User: What surface of the target does this binder cover? The target is 5-carboxymethyl-2-hydroxymuconate isomerase from Alphaproteobacteria, and the binder is a 72-residue minibinder.

Target: MPHCIIEYSKNLQKSIEPSALISVVHQAAIECGLFEPDDIRSRAVAFDDHQIRADKHSFIHVTLRIMIGRSTAQKQQLSREIMAALETLKLSSIIFSVEICDIDQTTYTKVTL

Starting binder: QQELGRPMTEEEEIAFRREYYRSLRRYAEAMGEPTRSFREEFRPRAKTKGGKLRKLRKLKRLLAAAEAAAAQ

Folding the sequences together gives this model.
């Protein structure tokens, strides 16, 4: 049930297609081996306006929301692998961040139609 | 042997999935197609460790052939 949520500054659209950004993150999540590939759901949202360090122009923040039960070591490795995938984009003047969040199993509901 | 006739452990499954999907991505790249074009054909359906490893070896042979042809 992993959700890959990509938040980024809109100025990046000059440098990378949003679909390519989603594909890089989605493929990295597949290759970590923790999930059934068909369960992974990825999306991106651009922010029209942003403020960060004065010497940086852009940001990408990736949140992976995953079902509770993975070990700290597994979550650390997942975070590193997503970060490594972002680094392959060869972007500059940018801040990357990745966080792994547990989904509360007791309140999560899903239906596939 | 009994080792190959059993299901993979969680750790073995994680390692298998990492190698399998990395190999599938490289195969798709060598074929000039997105990974999803091959996902169903190469979906690892075996339940035993031996069956999964056989499927991985087959994919790796196909990958090696595809990369050799692309280097021509």
């Amino acid at each position: 049930m992993p959700h890959c949520i990509i938040e980024y500054s809109k100025n990046l659209q000059k440098s990378i297609e949003p679909s390519a950004l989603i594909s890089v993150v989605h493929q990295a999540a597949i290759e970590c081996g923790l999930f059934e590939p068909d369960d992974i759901r990825s999306r991106a949202v651009a922010f029209d306006d942003h403020q960060i360090r004065a010497d940086k122009h852009s940001f990408i923040h990736v949140t992976l929301r995953i079902m509770i039960g993975r070990s700290t070591a597994q979550k650390q490795q997942l975070s590193r692998e997503i970060m490594a995938a972002l680094e392959t984009l060869k972007l500059s003047s940018i801040i990357f961040s990745v966080e792994i969040c547990d989904i509360d199993q007791t309140t999560y509901t899903k239906v596939t139609l | 042997q009994q080792e190959l006739g059993r299901p993979m452990t969680e750790e073995e499954e994680i390692a298998f999935r990492r190698e399998y999907y990395r190999s599938l991505r490289r195969y798709a790249e060598a074929m000039g197609e997105p990974t999803r074009s091959f996902r169903e054909e190469f979906r690892p359906r075996a339940k035993t460790k031996g069956g999964k490893l056989r499927k991985l070896r087959k994919l790796k042979r196909l990958l090696a052939a595809a990369e050799a042809a692309a280097a021509q």

Model: It covers the target's helix around Gln27 to Cys32, the following stretch from Gly33 to Asp38, and a neighboring helix bearing Glu81. Every structure and outcome here is predicted by computation, and none is measured.

User: Starting from that binder, is Ile14Glu + Arg18Asn + Arg39Lys predicted to make it better?

Model: No, far worse, with no reliable placement on the target. Ile14 lies against the target's Gly33 and Leu34, Arg18 against Cys32 with a salt bridge to Glu81, and Arg39 grazes Asp38. Losing both nonpolar contact and a charge pair plausibly hurts, though their shares are unknown.

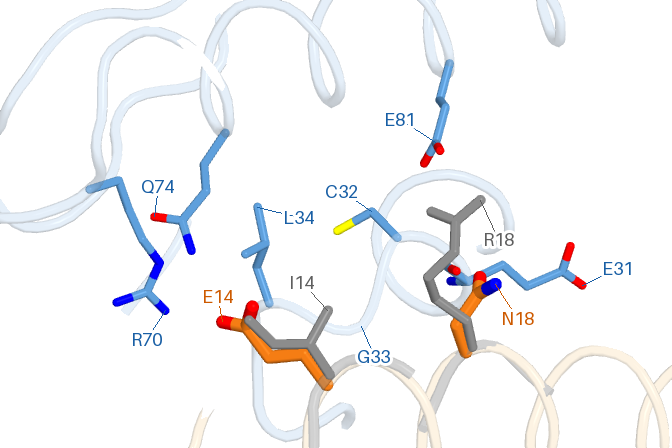
Ile14Glu and Arg18Asn, overlaid on the earlier pose near the target's Cys32, Leu34 and Glu81, with old side chains gray, new ones orange and target residues blue. The close-ups each come from a single predicted structure, whose polar contacts are dashed; some don't hold up in repeat predictions, and the text doesn't count them.

User: Evaluate Arg17Ser + Arg18Met + Arg25Tyr: better, worse or equivalent?

Model: A much worse binder, by prediction, and its position becomes uncertain. These arginines pair with the target's Glu36, Glu81 and Glu31, respectively. Neutral replacements cannot form those salt bridges, which likely matters on so acidic a surface.

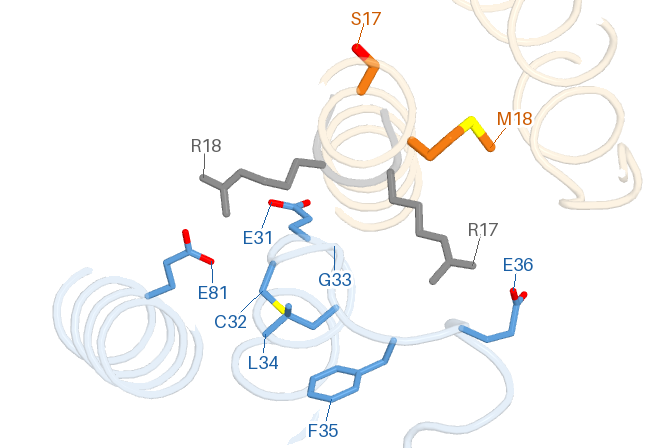
Arg17Ser and Arg18Met, overlaid on the earlier pose beside the target's Glu36 and Glu81.

User: Does Tyr21Arg + Arg22Glu reduce the predicted affinity?

Model: Yes, sharply, and no convincing complex forms. In the binder's first helix, Tyr21 rests on the target's Ile30 and Pro37, and Arg22 on Glu31. The step puts charge on a nonpolar patch and an acid beside an acid, and either could be responsible.

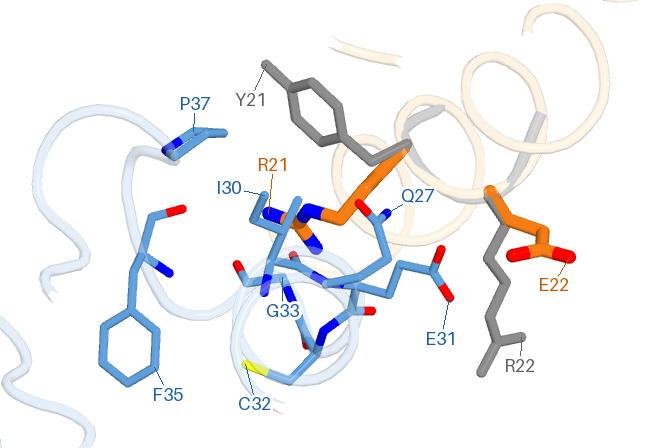
Tyr21Arg and Arg22Glu, overlaid on the earlier pose near the target's Ile30, Glu31 and Pro37.

User: Is Arg18Tyr alone expected to improve binding?

Model: No, the prediction is far worse, without a dependable pose. Tyrosine cannot replace the salt bridge to the target's Glu81, and its rigid ring may fit poorly against Cys32.

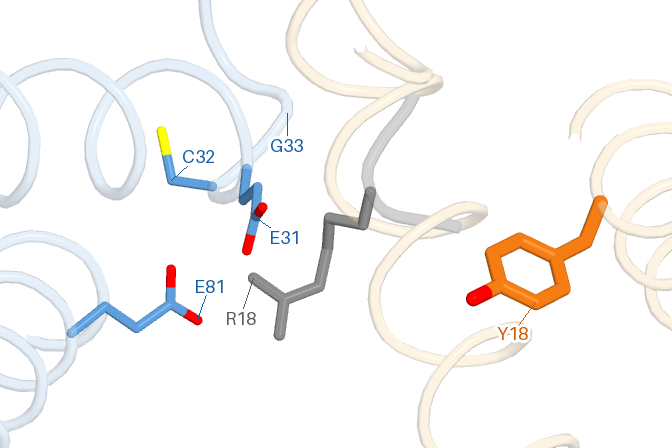
Arg18Tyr, overlaid on the earlier pose by the target's Cys32 and Glu81.

User: How does Glu10Tyr compare?

Model: It is modelled as much worse, with the docking in doubt. Glu10, early in the first helix, only brushes the target's Gln74, too little to explain this. The target's Arg70 is nearby, so the negative charge may matter.

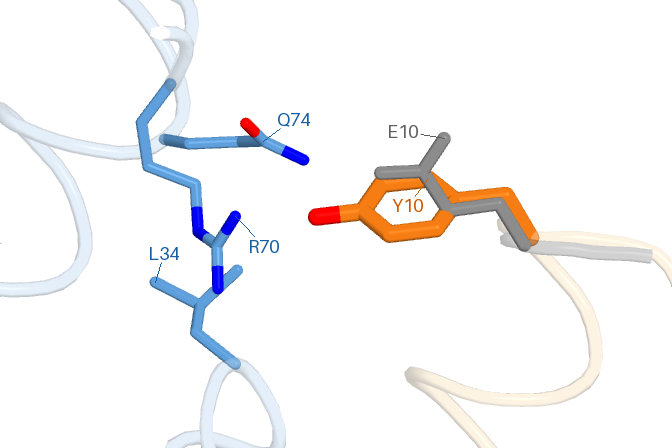
Glu10Tyr, overlaid on the earlier pose near the target's Leu34, Arg70 and Gln74.

User: Does Arg17Met + Tyr21Ile + Arg25Asp lower the computed affinity?

Model: Yes, greatly, leaving no trustworthy arrangement. Methionine cannot pair with the target's Glu36, isoleucine offers Ile30 and Pro37 less surface than a ring, and aspartate would face Glu31 with like charge. All may contribute.

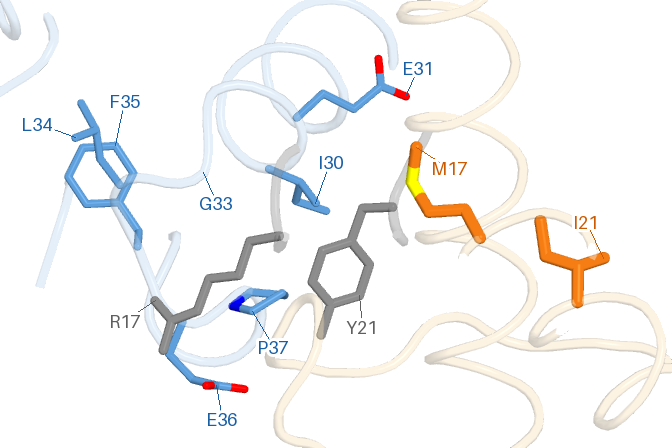
Arg17Met and Tyr21Ile, overlaid on the earlier pose near the target's Ile30, Glu36 and Pro37.

User: Does Arg18Lys make a better binder?

Model: No, it is predicted to be about the same, so the starting design stays. Lysine keeps both the contact with the target's Cys32 and the salt bridge to Glu81. Set against tyrosine, this suggests the position needs a long, flexible, positive side chain.

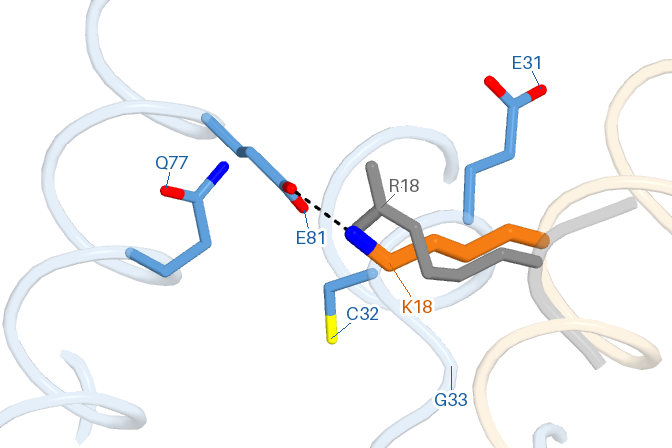
Arg18Lys beside the target's Cys32, Gln77 and Glu81.

User: What is the verdict on Glu19Ala + Phe38Tyr?

Model: A better predicted binder, and now the best design so far. Neither position, in the first and second helices respectively, touches the target consistently before or after. Contacts do not explain the gain, and neither substitution can be credited alone.

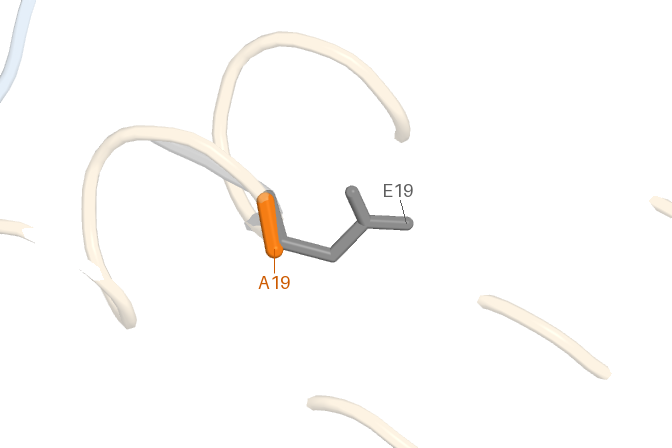
Glu19Ala, with no target residue close enough to draw.

User: On that design, does Arg17Leu + Tyr21Asn + Arg43Val weaken predicted binding?

Model: Yes, severely, and the binder finds no clear seat. Arg43, in a binder loop, forms salt bridges with the target's Glu36 and Asp38, and Arg17 also pairs with Glu36. Leucine and valine presumably leave those acids unpartnered, while asparagine is small and polar for the Ile30 and Pro37 patch.

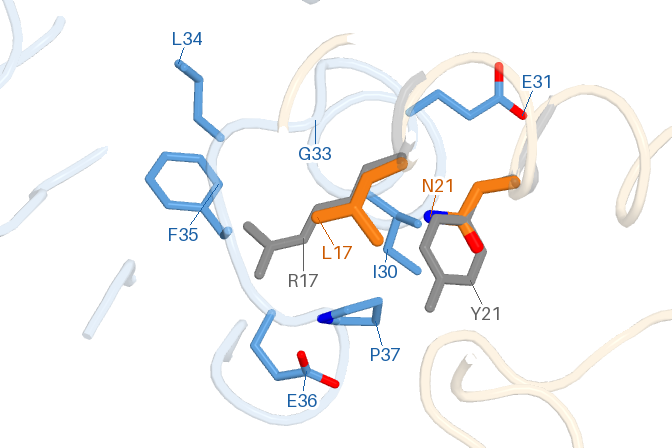
Tyr21Asn and Arg17Leu, overlaid on the earlier pose near the target's Ile30, Glu36 and Pro37.

User: Is Ala69Lys an improvement?

Model: No, the prediction hardly changes, and it is not kept. This position in the third helix has no lasting target contact with either side chain. Elsewhere, the binder's Glu13 comes near the target's Glu36, a like-charge approach with no evident net cost.

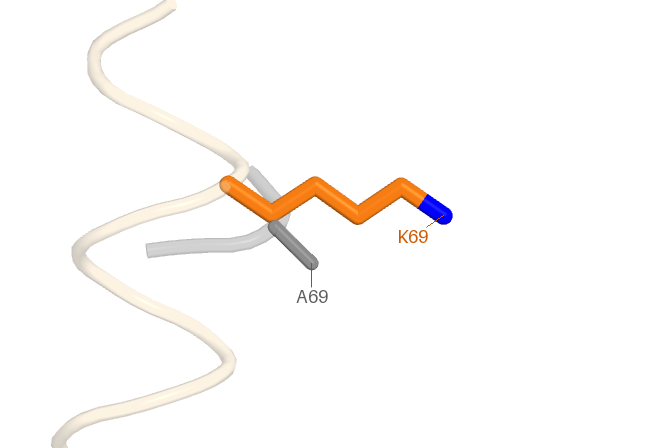
Ala69Lys, with no target residue within drawing range.

User: Evaluate Ala46Pro.

Model: A far worse binder in the model, with no credible pose. Ala46 has no regular target contact to lose. Proline restricts the backbone, so it might distort the binder loop that carries Arg43.

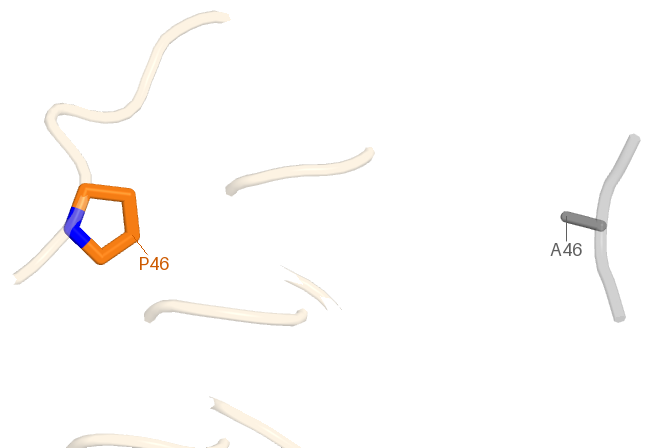
Ala46Pro, overlaid on the earlier pose, with no target residue near enough to show.

User: Does Tyr21Gln + Arg22Gln reduce the expected affinity?

Model: Yes, by a wide margin, and the placement is unresolved. Glutamines replace the ring on the target's Ile30 and Pro37 and the positive charge beside Glu31. No acid is added this time, so losing the original side chains appears to be enough.

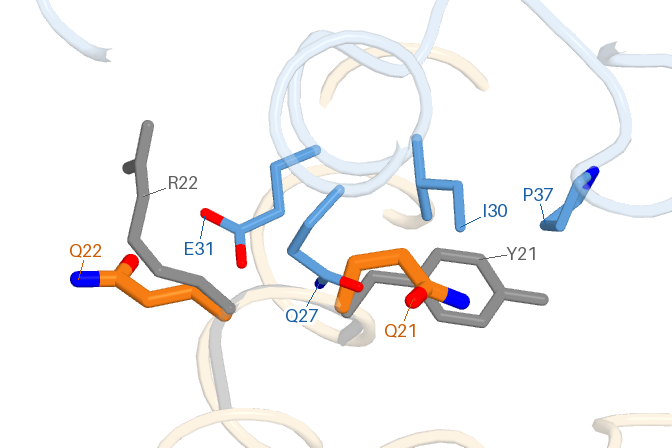
Tyr21Gln and Arg22Gln, overlaid on the earlier pose near the target's Ile30, Glu31 and Pro37.

User: Is Arg17Lys + Arg25Tyr + Arg43Val predicted to bind better?

Model: No, much worse, with no assured binding mode. Lysine keeps a charge for the target's Glu36, but the other substitutions remove the salt bridges from Arg25 to Glu31 and from Arg43 to Glu36 and Asp38. Whether lysine alone would serve at 17 remains open.

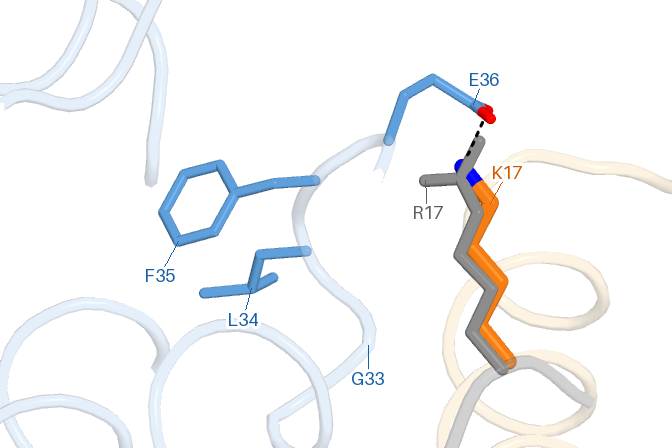
Arg17Lys beside the target's Gly33, Leu34, Phe35 and Glu36.

User: Better, worse or equivalent: Ile14Asn + Arg18Val + Arg43Asn?

Model: Far worse, as computed, and the complex is poorly defined. Polar asparagine replaces the isoleucine against the target's Gly33 and Leu34, while positions 18 and 43 lose their charges for Glu81, Glu36 and Asp38. The likely costs cannot be separated.

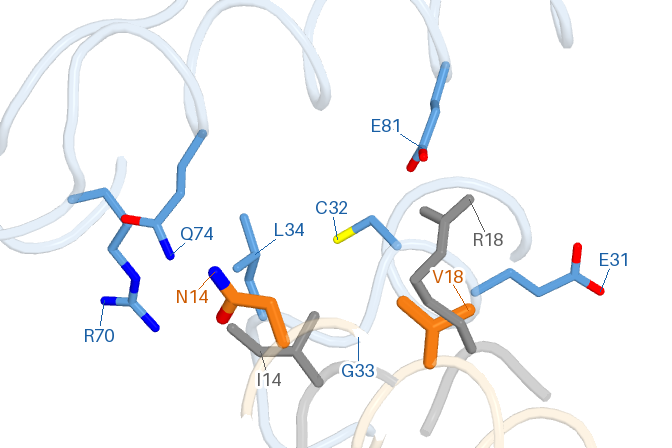
Arg18Val and Ile14Asn near the target's Cys32, Leu34 and Glu81.

User: Does Ser37Ala reduce the predicted affinity?

Model: No, it raises it, giving the new best design so far. Neither side chain makes steady contact with the target. Alanine favors helices more than serine does, so it may stabilize the binder's second helix.

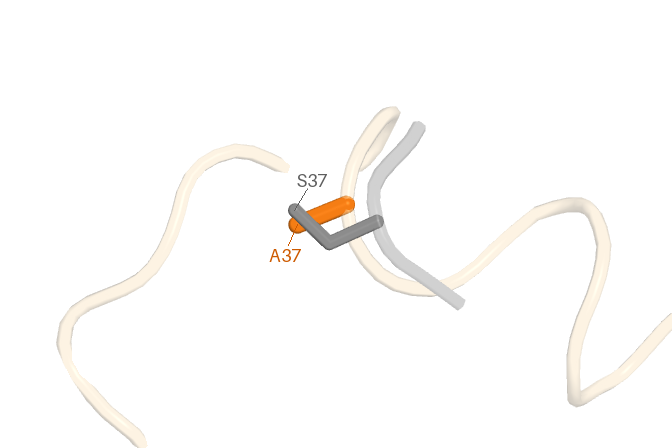
Ser37Ala, with no target residue close enough to appear.

User: With that carried forward, does Glu3Gln + Arg18Lys + Ala19Glu make a better binder?

Model: No, a far worse one is predicted, lacking a reliable pose. Positions 3 and 19 have no consistent target contact. Arg18 here pairs with the target's Glu81 and also hydrogen bonds to the Cys32 backbone, a bond lysine might not keep. Yet lysine was tolerated earlier, and Ala19Glu undoes part of a favorable step, so the cause is unclear.

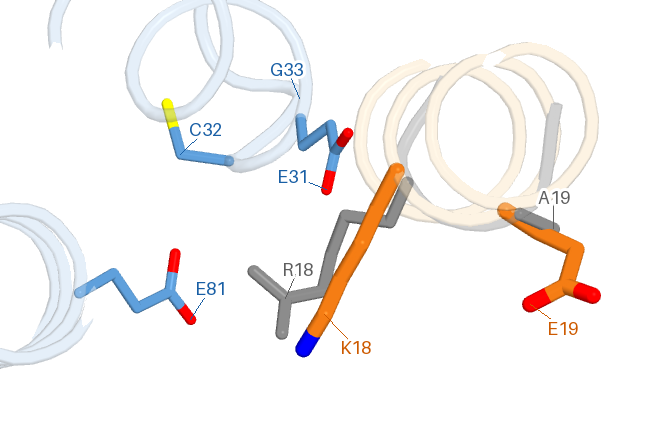
Arg18Lys and Ala19Glu, overlaid on the earlier pose near the target's Cys32 and Glu81.

User: How do you rate Glu13Gln + Arg36Glu + Lys58Glu?

Model: Better, by prediction, and it is kept. None of these positions had a stable target contact. Now the binder's Gln13 grazes the target's Gly33, the binder's Glu36 brushes the target's Ser23, and position 58 still makes none. Neutralizing position 13 may ease repulsion near the target's Glu36, but no variant isolates that.

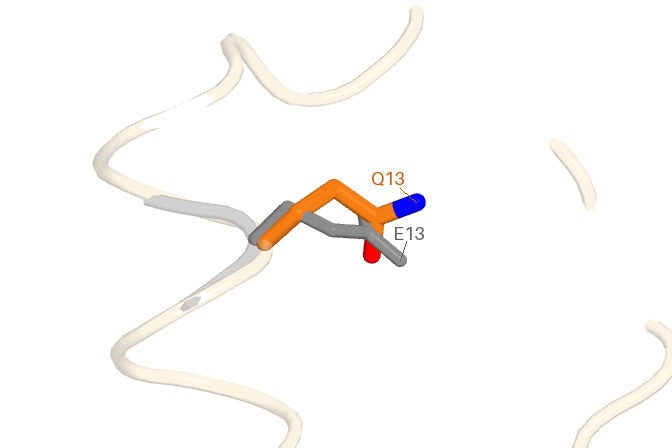
Glu13Gln, with no target residue near enough to draw.

User: Which design is best overall?

Model: That one, which carries Glu13Gln + Glu19Ala + Arg36Glu + Ser37Ala + Phe38Tyr + Lys58Glu. It is predicted to bind far better than the start, with a confidently modelled interface.

Final binder: QQELGRPMTEEEQIAFRRAYYRSLRRYAEAMGEPTEAYREEFRPRAKTKGGKLRKLRELKRLLAAAEAAAAQ

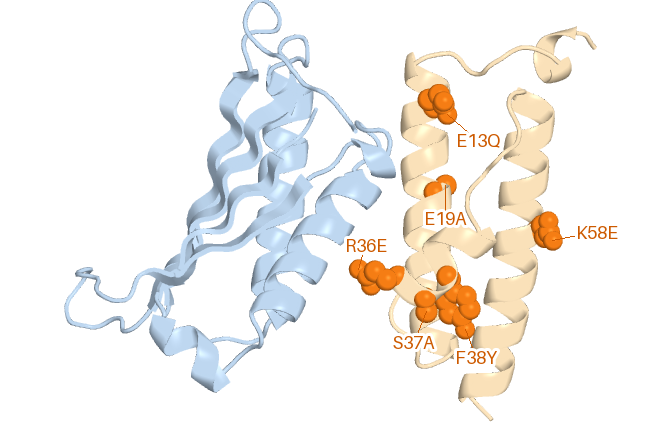
The whole final complex, with the target pale blue, the binder pale orange and side chains that differ from the start as orange spheres.

User: What does this target want from a binder?

Model: The predictions favor long, positive side chains facing its acids: binder Arg17 for the target's Glu36, Arg18 for Glu81, Arg25 for Glu31 and Arg43 for Asp38. Arg17 and Arg18 also hydrogen bond to the backbone of the target's Gly33 and Cys32, respectively. Binder Arg39 hydrogen bonds to Gln27, and binder Glu10 pairs with Arg70.

They also favor nonpolar contact, with binder Ile14 on the target's Gly33 and Leu34, and the ring of Tyr21 over Ile30, Glu31 and Pro37. Among these interface positions, only 10 and 18 are tested singly, so the rest is inferred from contacts and combined substitutions.

The predictions argue against neutral or acidic replacements for the salt-bridging arginines, polar or smaller residues at 14 and 21, tyrosine at 10 and proline at 46. The computed gains all come from keeping the main contacts and adjusting residues that touch the target lightly or not at all.